User: The target is a yippee-like protein from Ustilaginaceae, and the binder an antibody Fv.

Target: MSSVSSPASSSSSNWSSIPPSSSCAAPIVSMLDWLPESAPRYVCADCGTHLALQDELISKSFSGRDGKAYLFSSTLNTTLGAKEDRHLLTGIHTVCDLACKGCAKTLGWYYCKAWDSSQKYKEGKSIMEKVNLTKVNAW

Starting Fv: VH: QVQLKESGPGLVAPSQSLSITCTVSGFSLTDYYVNWVRQPPGKGLEWLGMIWNDGITHYNSALKSRLSISKDNSKSQVFLKMNSLHTDDTARYYCARLTRDSLDYWGQGTTLTVSS VL: DIQMTQSPASLSASVGETVTITCRASGNIKNSLAWYQQKQGKSPQLLVYYASKLADGVPSRFSGSGSGTQYSLKINSLQPEDFGSYYCQHHSRGTITFGGGTKLEIK

Backbone model:
Amino acid sequence: MSSVSSPASSSSSNWSSIPPSSSCAAPIVSMLDWLPESAPRYVCADCGTHLALQDELISKSFSGRDGKAYLFSSTLNTTLGAKEDRHLLTGIHTVCDLACKGCAKTLGWYYCKAWDSSQKYKEGKSIMEKVNLTKVNAW
Amino acid sequence: QVQLKESGPGLVAPSQSLSITCTVSGFSLTDYYVNWVRQPPGKGLEWLGMIWNDGITHYNSALKSRLSISKDNSKSQVFLKMNSLHTDDTARYYCARLTRDSLDYWGQGTTLTVSS
Amino acid sequence: DIQMTQSPASLSASVGETVTITCRASGNIKNSLAWYQQKQGKSPQLLVYYASKLADGVPSRFSGSGSGTQYSLKINSLQPEDFGSYYCQHHSRGTITFGGGTKLEIK
Repeated sequence: MSSVSSPASSSSSNWSSIPPSSSCAAPIVSMLDWLPESAPRYVCADCGTHLALQDELISKSFSGRDGKAYLFSSTLNTTLGAKEDRHLLTGIHTVCDLACKGCAKTLGWYYCKAWDSSQKYKEGKSIMEKVNLTKVNAW
Repeated sequence: QVQLKESGPGLVAPSQSLSITCTVSGFSLTDYYVNWVRQPPGKGLEWLGMIWNDGITHYNSALKSRLSISKDNSKSQVFLKMNSLHTDDTARYYCARLTRDSLDYWGQGTTLTVSS
Repeated sequence: DIQMTQSPASLSASVGETVTITCRASGNIKNSLAWYQQKQGKSPQLLVYYASKLADGVPSRFSGSGSGTQYSLKINSLQPEDFGSYYCQHHSRGTITFGGGTKLEIK
């Protein structure tokens, strides 16, 4: 727990059971260039790219490399790197690095697979480190 | 194993164009940004630009008007084009892979000499 | 854009000594900083990412530290293979910026 991560759940409107691909392919809402200005959101702290609705936040109780990390059910304007197995305190997880599509900044990671059945709720969800996020209120 | 290898013309006249190819293996260009960096003789490192899967590019603002980066994912190749060469463009040119905000693998570089 | 100021520009030291190289950013870079080693005639190699994480295969005598605008690379007990040039690097807003470099020479 202390090194990297804690768990999460997924919510994407067209999310279904999908076989793994050669990279961590997630249903990406990144086809949207922006979120409504009236919607509370998180944006990239570096470039301002819209990354998630605040309503997609599941938990603030995760840890990243530079402090707190937040678990989101879905993100937009993000890209996934190659699959990588990591040995976490909660068992082996297959993850992809998650990066900002607007500026290539590494934001956190995406859970492709949790090998321990007790950790399966993380699958399909994204961690973004707090340091990489700016919270933007509705107005 | 992850490898990057640059190939270019070696010697070019001023005012001409440079075209350098970076051939990668051991990873997919759909998963990583690839960067171009140059180093004039006896001097430090200068970042030129990078390219991502969907064609998004970023360039060094001082050189942006002369640079074009493109790629061919199926051939595992990234291309650097630089126009209107000056003798100041003489340098060793590297390609490198971006991971976690850093360049974890570099090619061996190819030397460009711009000489009249 | 963030500018990176690296010091010293050159440094002479003996095998077995401990040296420290410093990199200062023009604004808070929140530990988004890497260190590279470049031996004479070779490509740069990643030593440290995220300010303090050692890249795979890097000896533990190398360490990175710092926060905010001030960062350091420390090399304990210099070995003959450690002589060469060192660069810091930051990445933000699609831009990569290198420090000016430090040439580490054998005394």

Where is the site?

Advisor: It centres on the target's C100–T106 stretch, flanked by T79–A82, acidic E84 and D97, and loops around D46 and R65. Binder residues carry H: or L:, numbered sequentially along each chain; target residues have no prefix. All structures and binding effects here are computed predictions, not laboratory measurements.

User: What does L:Y49→N do?

Advisor: This framework tyrosine has no stable target contact. The mutant is predicted to bind more tightly and becomes the template, the best design so far. Asparagine makes no contact either, but the pose shifts: H:Y33 hydrogen-bonds to T79, and H:W52 meets K101 and C103. The benefit is probably indirect.

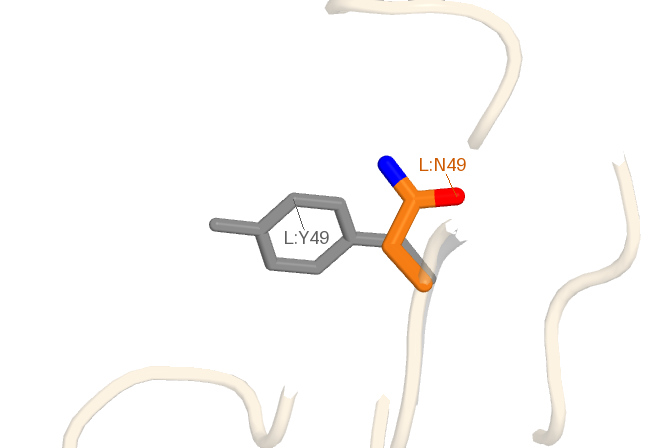
L:Y49→N, with no target residue near enough to draw; close-ups show old side chains gray, new ones orange and target residues blue. Here and below, any dashes link polar atoms that lie close in one sampled model; the text follows the consensus of the predictions, so the two can differ.

User: And H:D31→G with H:H58→F?

Advisor: The aspartate rests against G81 and A82, while the histidine grazes G102. Predicted affinity rises, and both mutations join the template. Glycine hardly reaches the target, but phenylalanine covers G102, C103 and A104, plausibly suiting these small residues. Neither mutation can be credited alone.

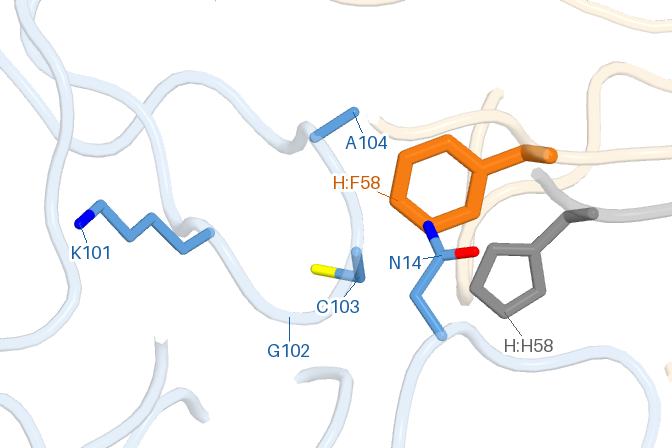
H:H58→F beside target K101–A104.

User: What about H:F58→L with L:K30→M?

Advisor: The phenylalanine covers G102–A104, and the lysine touches V131. This mutant is predicted to bind far more weakly, so the template stays. Methionine still meets V131, but leucine loses contact and the pose shifts. That suggests the ring matters, though the mutations aren't separated.

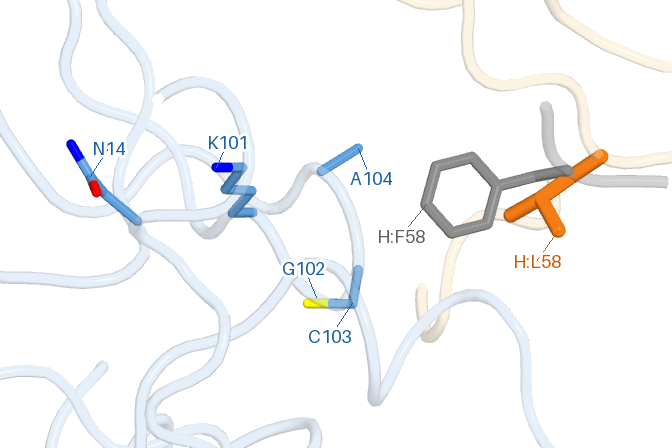
H:F58→L beside target K101–A104.

User: How does H:R100→N fare?

Advisor: The arginine forms salt bridges with E84 and D97, despite nearby R86. Predicted affinity falls sharply. Asparagine only brushes D97 and T106, and probably lacks the reach and charge to serve both acids.

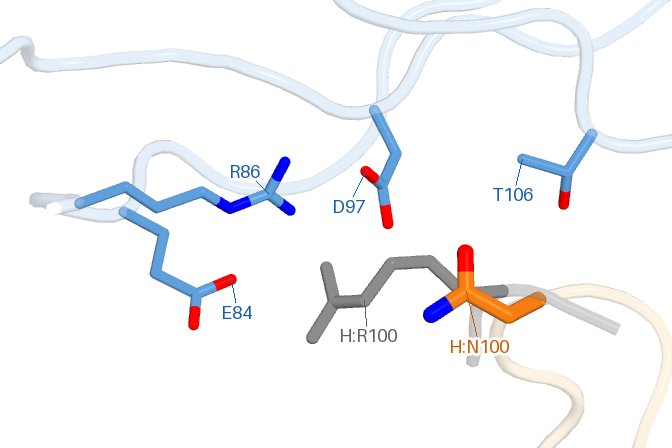
H:R100→N with target E84, R86, D97 and T106.

User: And H:W52→Y?

Advisor: The tryptophan lies against T79, C100 and K101. The mutation is predicted to be helpful and enters the template. Tyrosine keeps T79 and hydrogen-bonds to the L80 backbone, probably anchoring the loop through its hydroxyl. New hydrogen bonds also link H:G31 to A82 and L:Y50 to D66.

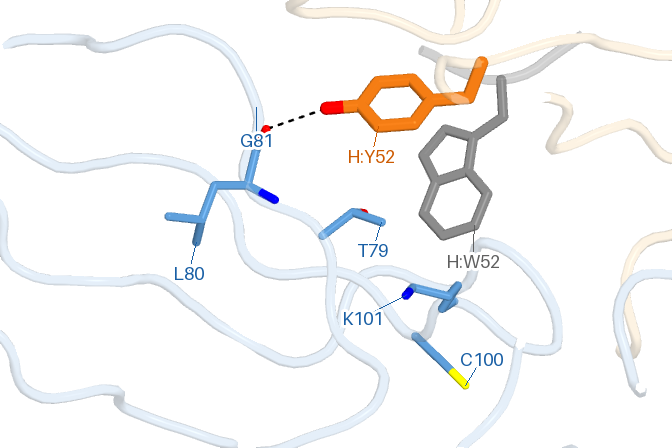
H:W52→Y with target T79–G81, C100 and K101.

User: What happens with H:F58→Y?

Advisor: Phenylalanine now contacts I28, G102 and C103. The mutant is predicted to bind more weakly and is dropped. Tyrosine keeps those contacts and adds hydrogen bonds to the K101–C103 backbone, so contacts don't explain the loss. Burying a hydroxyl may cost more than those bonds repay.

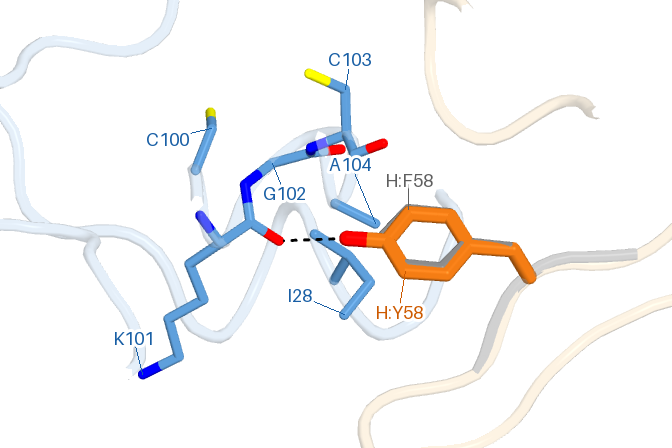
H:F58→Y with target I28 and C100–A104.

User: And L:S32→G?

Advisor: The serine hydrogen-bonds to K105. The mutation is predicted to be harmless, but brings no gain, so serine stays. Glycine makes no lasting contact, suggesting that this bond contributes little.

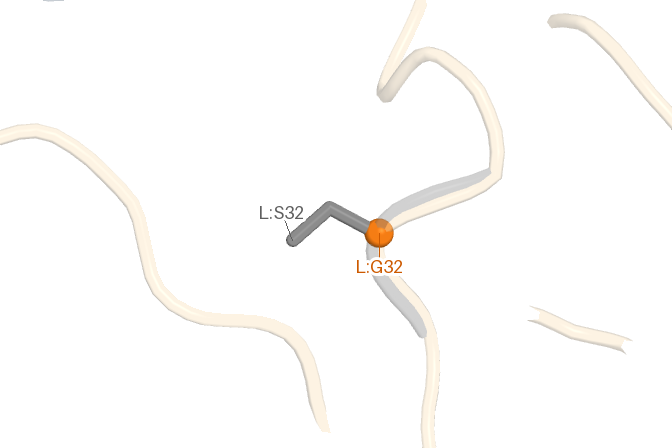
L:S32→G, with no target residue near enough to draw.

User: What about H:R100→G?

Advisor: This is the arginine bridging E84 and D97. The change is predicted to be very harmful. No reliable pose emerges, plausibly because glycine offers the acids no partner.

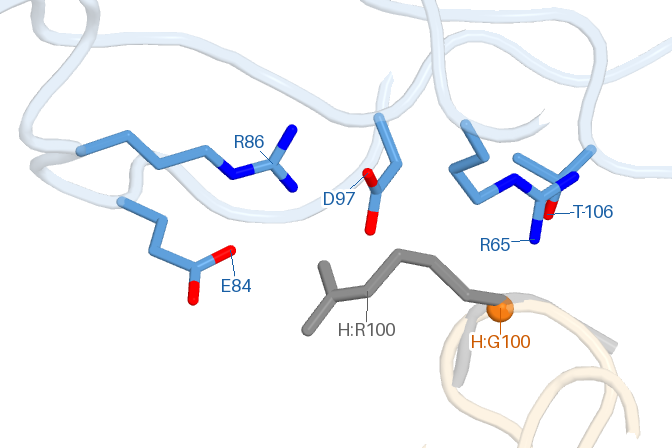
H:R100→G laid onto the template's pose, near target E84, R86 and D97.

User: Suppose H:F58→Y comes with L:H91→L?

Advisor: The phenylalanine contacts I28, G102 and C103; the histidine touches A104 and hydrogen-bonds to C103 and K105. Predicted affinity is about unchanged, as is the template. In a shifted pose, tyrosine bonds to the K101 and G102 backbone, while leucine lies against A104 and K105 and keeps the backbone bond to K105. Since tyrosine alone is unfavorable, leucine may compensate.

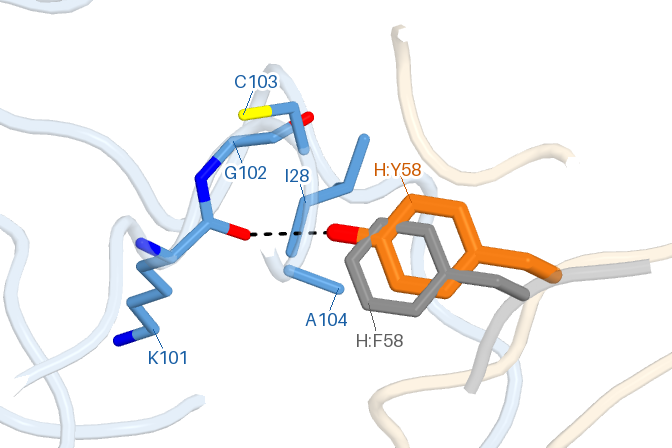
H:F58→Y with target I28 and K101–A104.

User: How about H:G31→R?

Advisor: The glycine makes a backbone-to-backbone hydrogen bond with A82. Predicted affinity falls. Arginine leans on G81 instead, and L:Y50 loses D66. A bulky side chain may prevent the backbones from approaching closely.

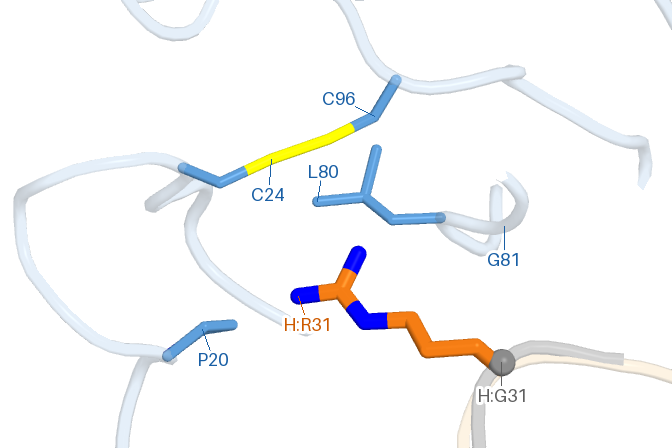
H:G31→R with target residues including L80 and G81.

User: And H:R100→E with L:R93→N?

Advisor: The first arginine pairs with E84 and D97; the second touches and hydrogen-bonds to D46. The mutant is predicted to bind much more weakly. Its pose is uncertain. Glutamate probably repels the two acids, though the second mutation may contribute.

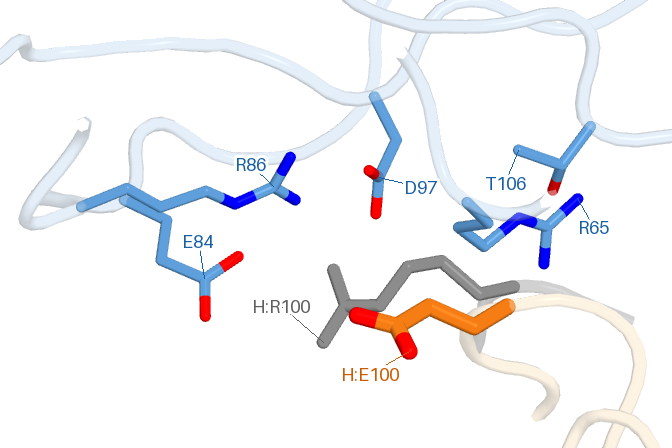
H:R100→E laid onto the template's pose, near target E84, R86 and D97.

User: What do H:Y52→H and L:S32→T do together?

Advisor: The tyrosine contacts T79 and bonds to the L80 backbone; the serine bonds to K105. Predicted affinity falls steeply. Histidine and threonine still touch T79 and K105 respectively, but both hydrogen bonds go, as does the one from L:H91 to K105. Histidine may be too short, or branched threonine may crowd K105.

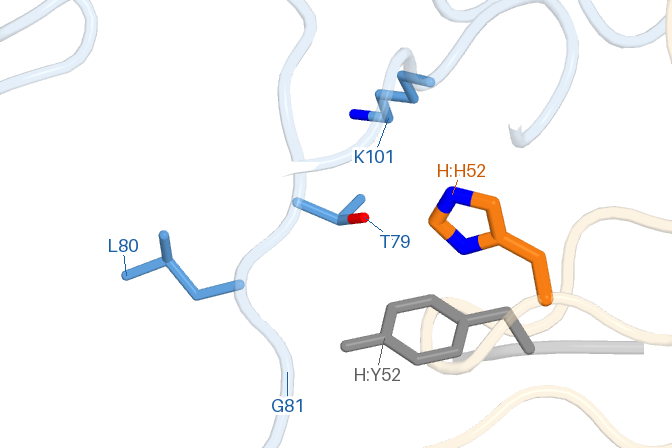
H:Y52→H with target T79–G81 and K101.

User: And L:G94→P?

Advisor: The glycine's backbone hydrogen-bonds to that of C103. The mutation is predicted to be strongly harmful. Proline touches C103 without that bond; lacking an amide hydrogen and restricting the backbone, it probably cannot reproduce the pairing.

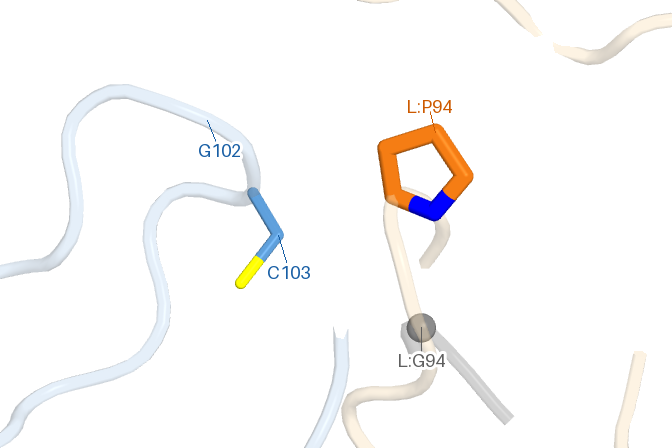
L:G94→P beside target G102 and C103.

User: What about L:K30→Y with L:H91→V?

Advisor: The lysine touches V131, and the histidine engages C103–K105. This pair is predicted to bind far more weakly. Tyrosine retains V131, but valine scarcely reaches C103 and K105, and both hydrogen bonds vanish. Valine may fit worse than leucine, although tyrosine could share the blame.

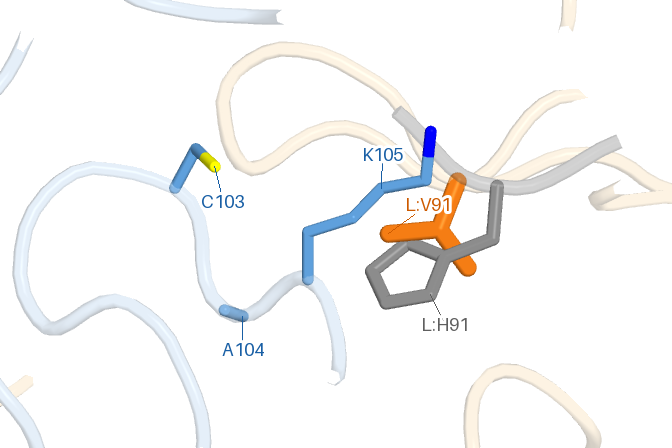
L:H91→V beside target C103–K105.

User: And H:R100→E with L:R93→S?

Advisor: These arginines again hold E84 and D97, and D46, respectively. Predicted affinity falls a long way. No dependable pose forms, consistent with charge repulsion, while the serine's own effect remains unknown.

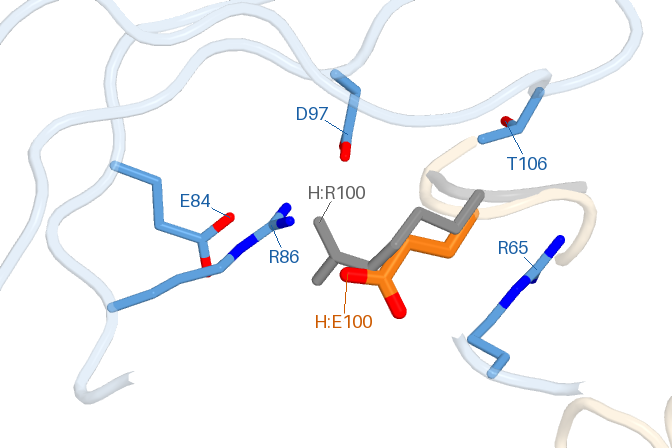
H:R100→E laid onto the template's pose, with target R65, E84, R86, D97 and T106.

User: Which design is best overall?

Advisor: The template carrying L:Y49→N, H:D31→G, H:H58→F and H:W52→Y. It is predicted to bind far more tightly than the start, with a confidently modelled interface.

Final Fv: VH: QVQLKESGPGLVAPSQSLSITCTVSGFSLTGYYVNWVRQPPGKGLEWLGMIYNDGITFYNSALKSRLSISKDNSKSQVFLKMNSLHTDDTARYYCARLTRDSLDYWGQGTTLTVSS VL: DIQMTQSPASLSASVGETVTITCRASGNIKNSLAWYQQKQGKSPQLLVNYASKLADGVPSRFSGSGSGTQYSLKINSLQPEDFGSYYCQHHSRGTITFGGGTKLEIK

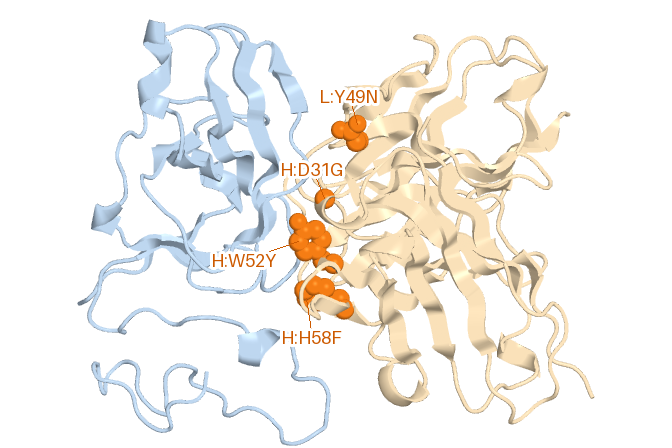
The final complex, with the target pale blue, the binder pale orange and mutated side chains as orange spheres.

User: So what does this target want from a binder?

Advisor: The predictions favor a long, positive side chain at H:R100 for E84 and D97, a plain aromatic ring at H:F58 over G102 and C103, and a hydroxyl-bearing ring at H:Y52 reaching the L80 backbone. They favor glycine at H:G31 and L:G94, whose backbones pair with A82 and C103. L:H91 holds C103–K105, with leucine tolerated alongside H:F58→Y. Asparagine is preferred over tyrosine at L:49, while the L:S32 side chain appears dispensable.

They argue against shortening H:R100 or reversing its charge, arginine at H:31, proline at L:94 and H:F58→Y alone. Leucine at H:58, histidine at H:52 and valine at L:91 are also suspect, though each appears only in a double mutant.